The target is a DUF1232 domain-containing protein from Flexivirga.

Target sequence: MGDAIEGIGLARLLASASFRRSREVAAQLAGDAAGLRQLLADVERKVFAVGSLTSSPRGVHVDIAGAMVEAHLEELTEPGLTAERRAVLTSDPRPRVVIAALHYLVTERDVVPDWLPTGHLDDLLVLQWASDVARGDLPLV

Starting nanobody, numbered sequentially along the chain: QVQLQESGGGLVQPGGSLRLSCAASGSVASFIFLGWYRQPPGKQREWVATILKNGRIHYADSVKGRFAISRDNAKNTVYLQMNDLKPEDTAVYYCNALHRYGESWGQGTQVTVSS

Here is the predicted structure of the unmutated complex.
């Protein structure tokens, strides 16, 4: 029951204008170390402001996504990075989908109030999906 | 490719304790997280616990307060201390790790909680 409802809702979220914008922003951020640091700072502020965000059943995916972006950022800023390796890193769709999911998380929307128990379900579903795609468990869209 | 090896499984009475170990081989410089999953008899694999590179820890609700994940970076080993074990904790436990968008799994270790 819940899995079927979440599956239908996830497909609509991924096709939404809001998530498509987040994918566009992620493409811009993929090579932008300063922008990625700001995104991670925005995620930390969101976690602080919504105390239940990481304590929910799917909240581990916020931290997993953050850690994936930190790993991408470390590679992007590694001393001796060649222009060729940088181009590969910035064009890789897997980090982009994780960046998009985090941008989606920190971007305010008025659909469901944050203080309701389900206020961030769509954010967490998108993050779980992004983590699964980046790990190779699900195909890219 | 990083290889993971679990150990420490066995037969234990309800209320008992076990400590599982997961030793990583090869390079561990880029681990994003390490953790544990379990597969109960006849059921799907389910998440148990995760420890992130920065040390942050998450647990499934069913094990909170009874299980403790920890990590020894010098030995490239992650541990799962399991206390107050119950028959429903019976499962094959798998170690899992993620590095640079690649995922590794161990072969599994059997934990059986029975009178």
């Amino acid at each position: 029951m819940g899995d079927a409802i979440e599956g239908i809702g996830l497909a609509r979220l991924l096709a939404s204008a809001s998530f498509r914008r987040s994918r566009e922003v992620a493409a811009q951020l993929a090579g932008d170390a300063a922008g990625l640091r700001q995104l991670l700072a925005d995620v930390e502020r969101k976690v602080f402001a919504v105390g239940s965000l990481t304590s929910s059943p799917r909240g581990v995916h916020v931290d997993i996504a953050g850690a994936m972006v930190e790993a991408h950022l470390e590679e992007l800023t590694e001393p001796g990075l060649t222009a060729e390796r940088r181009a590969v890193l910035t064009s890789d769709p897997r980090p982009r989908v994780v960046i998009a999911a985090l941008h989606y998380l920190v971007t305010e929307r008025d659909v469901v109030p944050d203080w309701l128990p389900t206020g961030h379900l769509d954010d967490l579903l998108v993050l779980q999906w992004a983590s699964d795609v980046a790990r190779g468990d699900l195909p890219l869209v | 490719q990083v290889q993971l090896q679990e150990s420490g499984g066995g037969l234990v009475q309800p209320g008992g304790s076990l400590r599982l170990s997961c030793a990583a081989s090869g390079s561990v410089a880029s681990f994003i997280f390490l953790g544990w999953y379990r597969q109960p008899p006849g059921k799907q694999r389910e998440w148990v616990a995760t420890i992130l590179k920065n040390g942050r820890i998450h647990y499934a609700d069913s094990v909170k307060g009874r299980f403790a994940i920890s990590r020894d970076n010098a030995k490239n080993t992650v541990y799962l201390q399991m206390n107050d074990l119950k028959p429903e904790d019976t499962a094959v436990y798998y170690c899992n790790a993620l590095h640079r968008y690649g995922e590794s799994w161990g072969q599994g270790t059997q934990v059986t909680v029975s009178s």

All structures and outcomes described here are computed predictions, and none has been verified by measurement.

## Step 1: I32L

The CDR1 substitution I32L is predicted to strengthen binding greatly. Isoleucine lies against target A67, M68 and A71, whereas leucine meets E70 and A71 in a shifted pose. Binder F33 and L98 gain contact with target A67, and L98 also reaches A71. In exchange, binder F33 leaves target R135, binder L52 leaves target I64, and binder K53 loses its salt bridge to target E74.

Leucine branches farther from the backbone than isoleucine, which may let it and its neighbours settle over the small alanines of the target helix. This variant becomes the current lead.

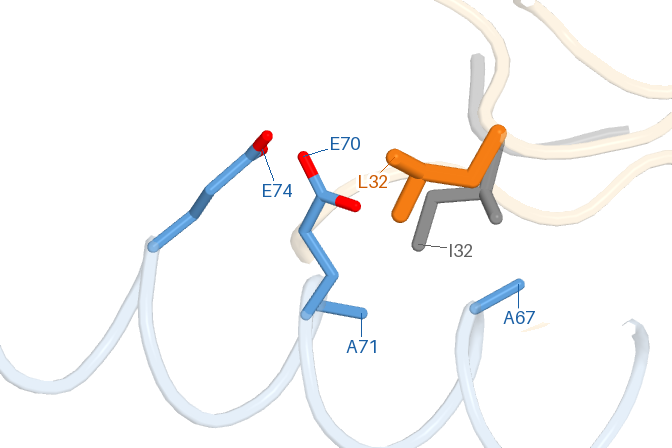
I32L near target A67, E70, A71 and E74, with the old binder laid onto the new pose, the old side chain in gray, the new in orange and target residues in blue. Here and below, any dashes link polar atoms that lie close in one sampled model; a bond that most other predictions lack is treated as absent in the text.

## Step 2: L32V

With L32V at the same position, predicted binding is sharply reduced. Leucine rests on target E70 and A71, but the valine variant cannot be placed reliably, so its contacts are unknown. Valine is shorter and, like isoleucine, branches next to the backbone, suggesting that leucine's shape and reach matter here. L32 stays.

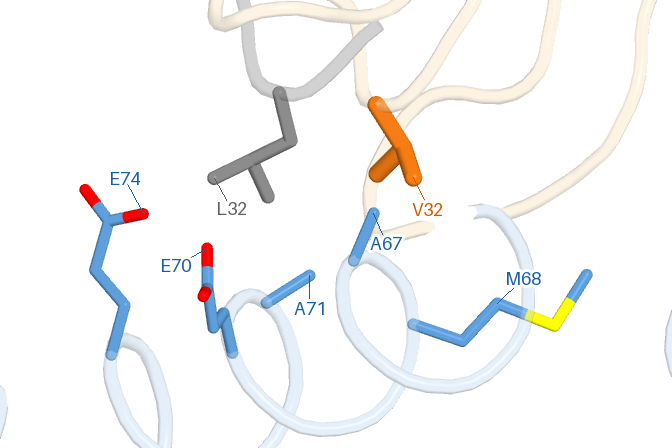
L32V with target A67, M68, E70, A71 and E74.

## Step 3: E103D

Shortening this CDR3 acid through E103D is predicted to be very damaging. Aspartate keeps the salt bridge to target R135 and adds packing against it, while binder N96 gains a hydrogen bond to the same arginine. Elsewhere, binder L32 trades target E70 for A67, and binder F33 and L98 lose target A67 and A71, respectively. Holding the bridge with a shorter side chain may pull the binder out of its best fit on the helix. The current lead keeps E103.

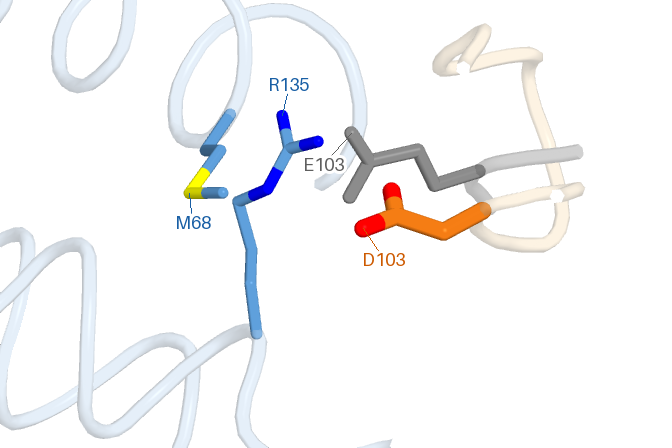
E103D with target M68 and R135.

## Step 4: L98K

L98K, also in CDR3, is predicted to weaken binding severely. Leucine covers a nonpolar patch formed by target A67, M68 and A71, and with lysine no dependable binding arrangement emerges. The likely cost is burying a charged group against side chains that cannot replace its interactions with water. L98 is retained.

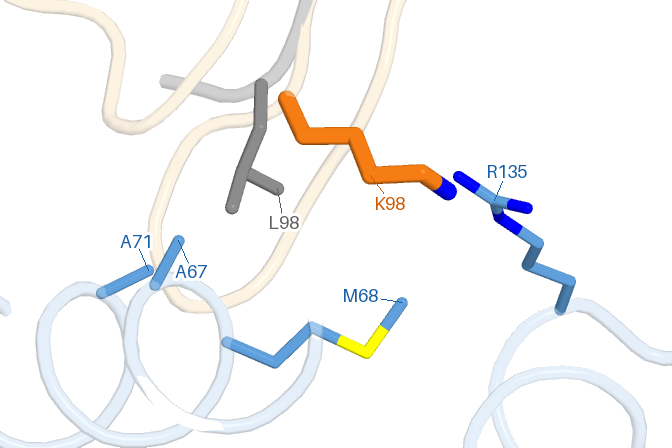
The L98K variant laid onto the earlier design's pose, with target A67, M68, A71 and R135.

## Step 5: R100N

Predicted binding is greatly reduced by R100N in CDR3. Arginine lies along target E74 and E75 and forms a salt bridge with E74, while asparagine only grazes them. Binder L98 also loses target A71, and binder Y101 loses target E75, although binder L32 and R56 add some packing. This acidic stretch of the target appears to favor a long, positive side chain, and R100 stays.

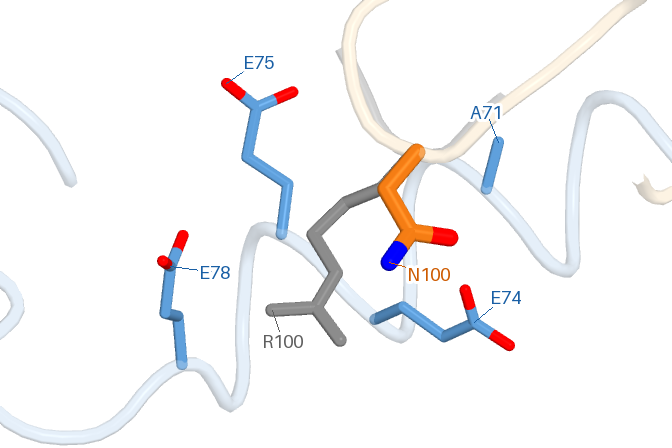
R100N with target A71, E74, E75 and E78.

## Step 6: T50S

The CDR2 substitution T50S is predicted to be damaging. Threonine and serine both make only marginal contact with target V60, so their direct contacts do not explain the result. Around them, binder F33 moves from target A67 to V60, binder H58 loses V60, and binder L98 loses target A71. Threonine's methyl group may help position its neighbours. The substitution is not carried forward.

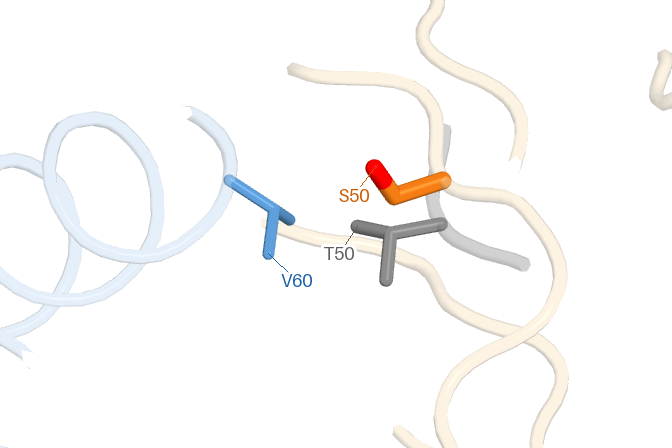
T50S with target V60.

## Step 7: F33V

In CDR1, F33V is predicted to weaken binding substantially. Phenylalanine spans target I64 and A67, but valine reaches only I64. Binder L32, L98 and R100 also lose packing against target E70, A71 and E74, respectively, and new contacts from binder T50 and N96 do not compensate. The large ring probably helps seat the loops along the helix. F33 remains in the current lead.

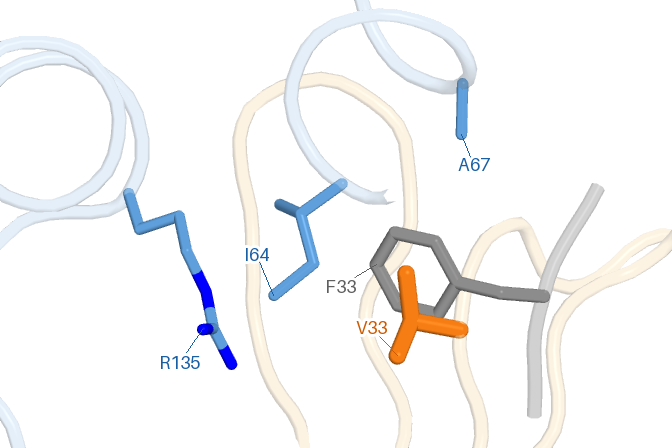
F33V with target I64, A67 and R135.

## Step 8: H58Y

With H58Y in CDR2, predicted binding is reduced. Histidine contacts target T54 and V60 and hydrogen-bonds to D63 and the backbone of T54. Tyrosine spreads over target T54, G59, V60 and D63 and keeps the bond to D63, but loses the backbone bond. Across the interface, binder R100 loses its packing against target E74 and E75. The smaller ring's hydrogen-bond geometry seems more valuable than broader coverage, and H58 is kept.

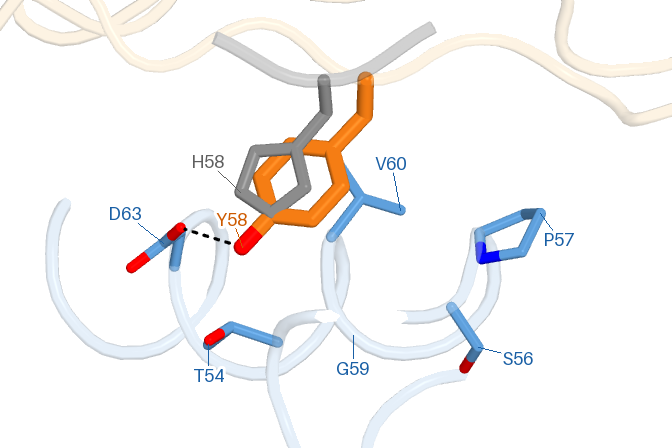
H58Y with target T54, S56, P57, G59, V60 and D63.

## Step 9: F33R

F33R puts a positive charge in CDR1 and is predicted to be highly damaging. Phenylalanine sits against target I64 and A67, whereas the arginine variant has no trustworthy pose from which to read contacts. Together with the valine result, this suggests that the site needs both bulk and nonpolar character. The current lead stays as it is.

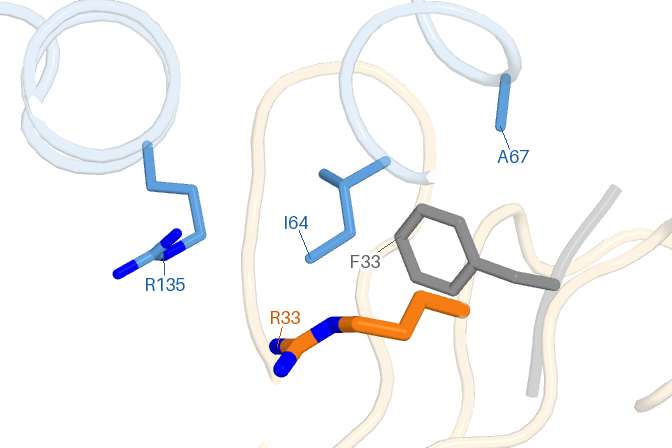
F33R with target I64, A67 and R135.

## Step 10: T50K

Predicted binding is much reduced when CDR2 carries T50K. Where threonine just brushes target V60, lysine extends to I64 and brings its charge near target R135. Binder R56 gains packing against target D63, but binder L98 loses target A71. Repulsion between the positive groups is a plausible cause. Since serine also fares worse than threonine, the position seems sensitive to shape as well as charge, and T50 stays.

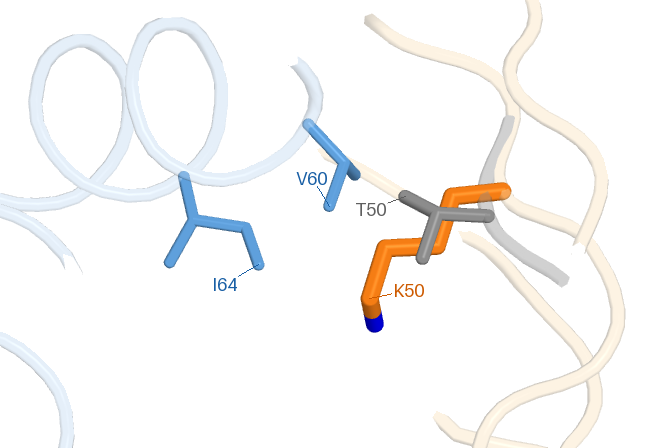
T50K with target V60 and I64.

## Step 11: L98N

The CDR3 substitution L98N is predicted to weaken binding. Leucine's contacts with target A67, M68 and A71 give way to a glancing contact with R135. The pose shifts, and binder L32 moves from target E70 to M68, while binder F33 and R100 lose packing against target A67 and E74. As with lysine, a polar side chain appears to be a poor match for the nonpolar patch. L98 is kept.

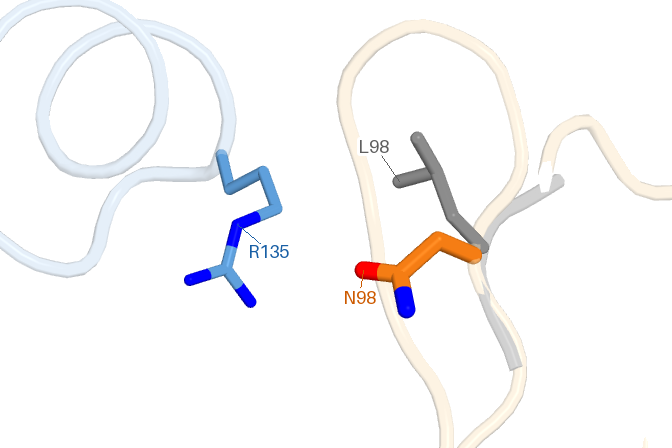
L98N with target R135, the old binder laid onto the new pose.

## Step 12: L52F

The CDR2 substitution L52F is predicted to be advantageous. Leucine contacts only target D63, while phenylalanine covers V60, D63, I64 and A67. Binder L32 also gains target A67, and binder R56 adds packing against target D63. The broad ring probably fills space along successive helical turns that leucine leaves open. The variant, now carrying I32L/L52F, becomes the current lead.

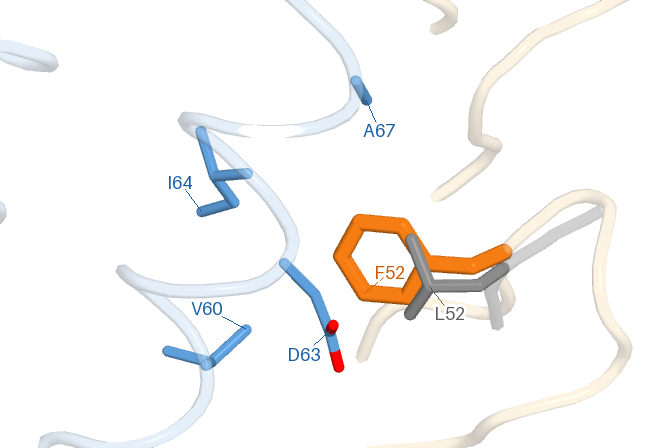
L52F with target V60, D63, I64 and A67.

## Step 13: F33A

Removing the CDR1 ring with F33A is predicted to weaken binding greatly. Phenylalanine's packing against target I64 and A67 disappears, and alanine makes no lasting contact. As the pose shifts, binder Y37 loses its hydrogen bond to target R135 and binder L98 loses target A67, though binder R100 finds a salt bridge to target E75. Even with F52 present, the binder seems to need a large nonpolar group at position 33. F33 is retained.

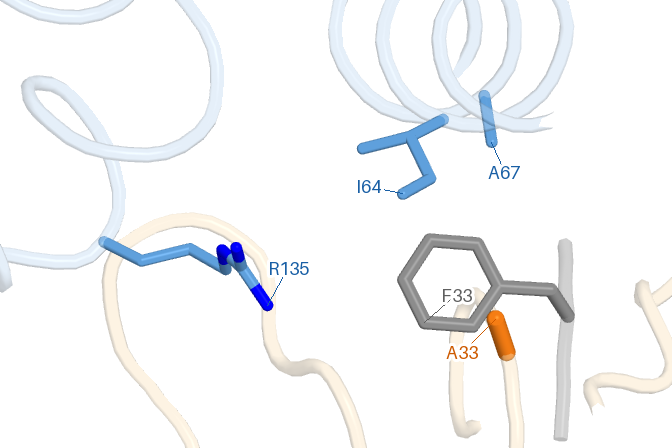
F33A with target I64, A67 and R135.

## Step 14: L34M

L34M in CDR1 leaves predicted binding essentially unchanged. Neither leucine nor methionine makes persistent contact with the target, which is consistent with a conservative exchange outside the contact surface. The current lead keeps L34.

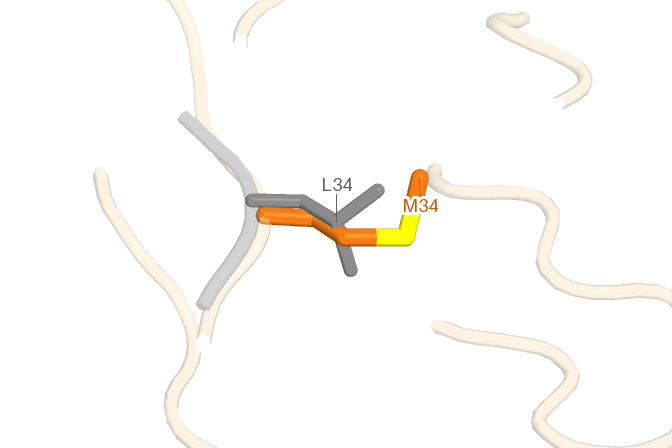
L34M, with no target residue close enough to be drawn.

## Step 15: R56V

In CDR2, R56V is predicted to be tolerated, with little change either way. Arginine rests against target D63 and forms a salt bridge with it, whereas valine hardly reaches it. The bridge may contribute little overall, since pairing charges also costs them favorable interactions with water. The substitution is not adopted.

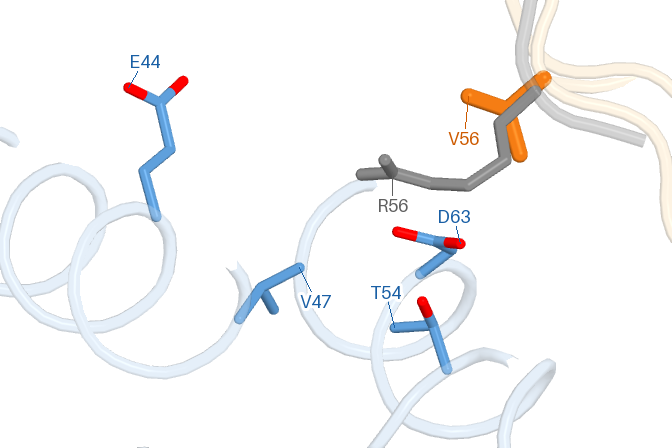
R56V with target E44, V47, T54 and D63.

## The final design

The best design overall is I32L/L52F. Its predicted binding is greatly improved over the starting nanobody, and its interface is modelled with confidence.

Final sequence: QVQLQESGGGLVQPGGSLRLSCAASGSVASFLFLGWYRQPPGKQREWVATIFKNGRIHYADSVKGRFAISRDNAKNTVYLQMNDLKPEDTAVYYCNALHRYGESWGQGTQVTVSS

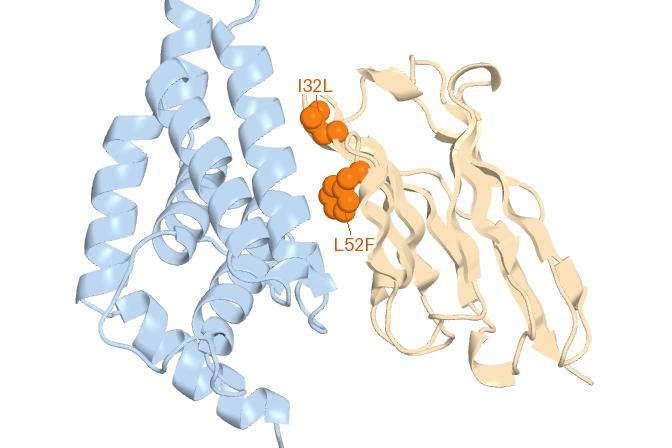
The final complex, with the target in pale blue, the binder in pale orange and the I32L/L52F side chains as orange spheres.

## What this target wants from a binder

The predictions favor a closely fitted nonpolar surface along the target's helical face from V60 to A71. On the binder, this means leucine at 32 over target A67, E70, A71 and E74, phenylalanine at 33 against I64 and A67, phenylalanine at 52 across V60, D63, I64 and A67, and leucine at 98 on A67, M68 and A71. Binder framework residue W47 adds cover over target V60.

Around this core, the predictions favor polar side chains of suitable reach. Binder H58 hydrogen-bonds to target D63 and the T54 backbone. Binder R100 forms salt bridges with target E74 and E78, while binder Y101 contacts target E75 and E78. Target R135 pairs with binder E103 and hydrogen-bonds to binder Y37. The roles of binder Y37, W47 and Y101 rest on modelled contacts alone, as no substitution tests them.

The predictions argue against beta-branched residues at binder position 32, small or charged ones at 33, polar ones at 98, tyrosine at 58 and shorter side chains at 100 or 103. They also prefer threonine to serine or lysine at 50, despite its marginal contact. Binder positions 34 and 56 appear to offer more freedom, although each is tested with only one alternative.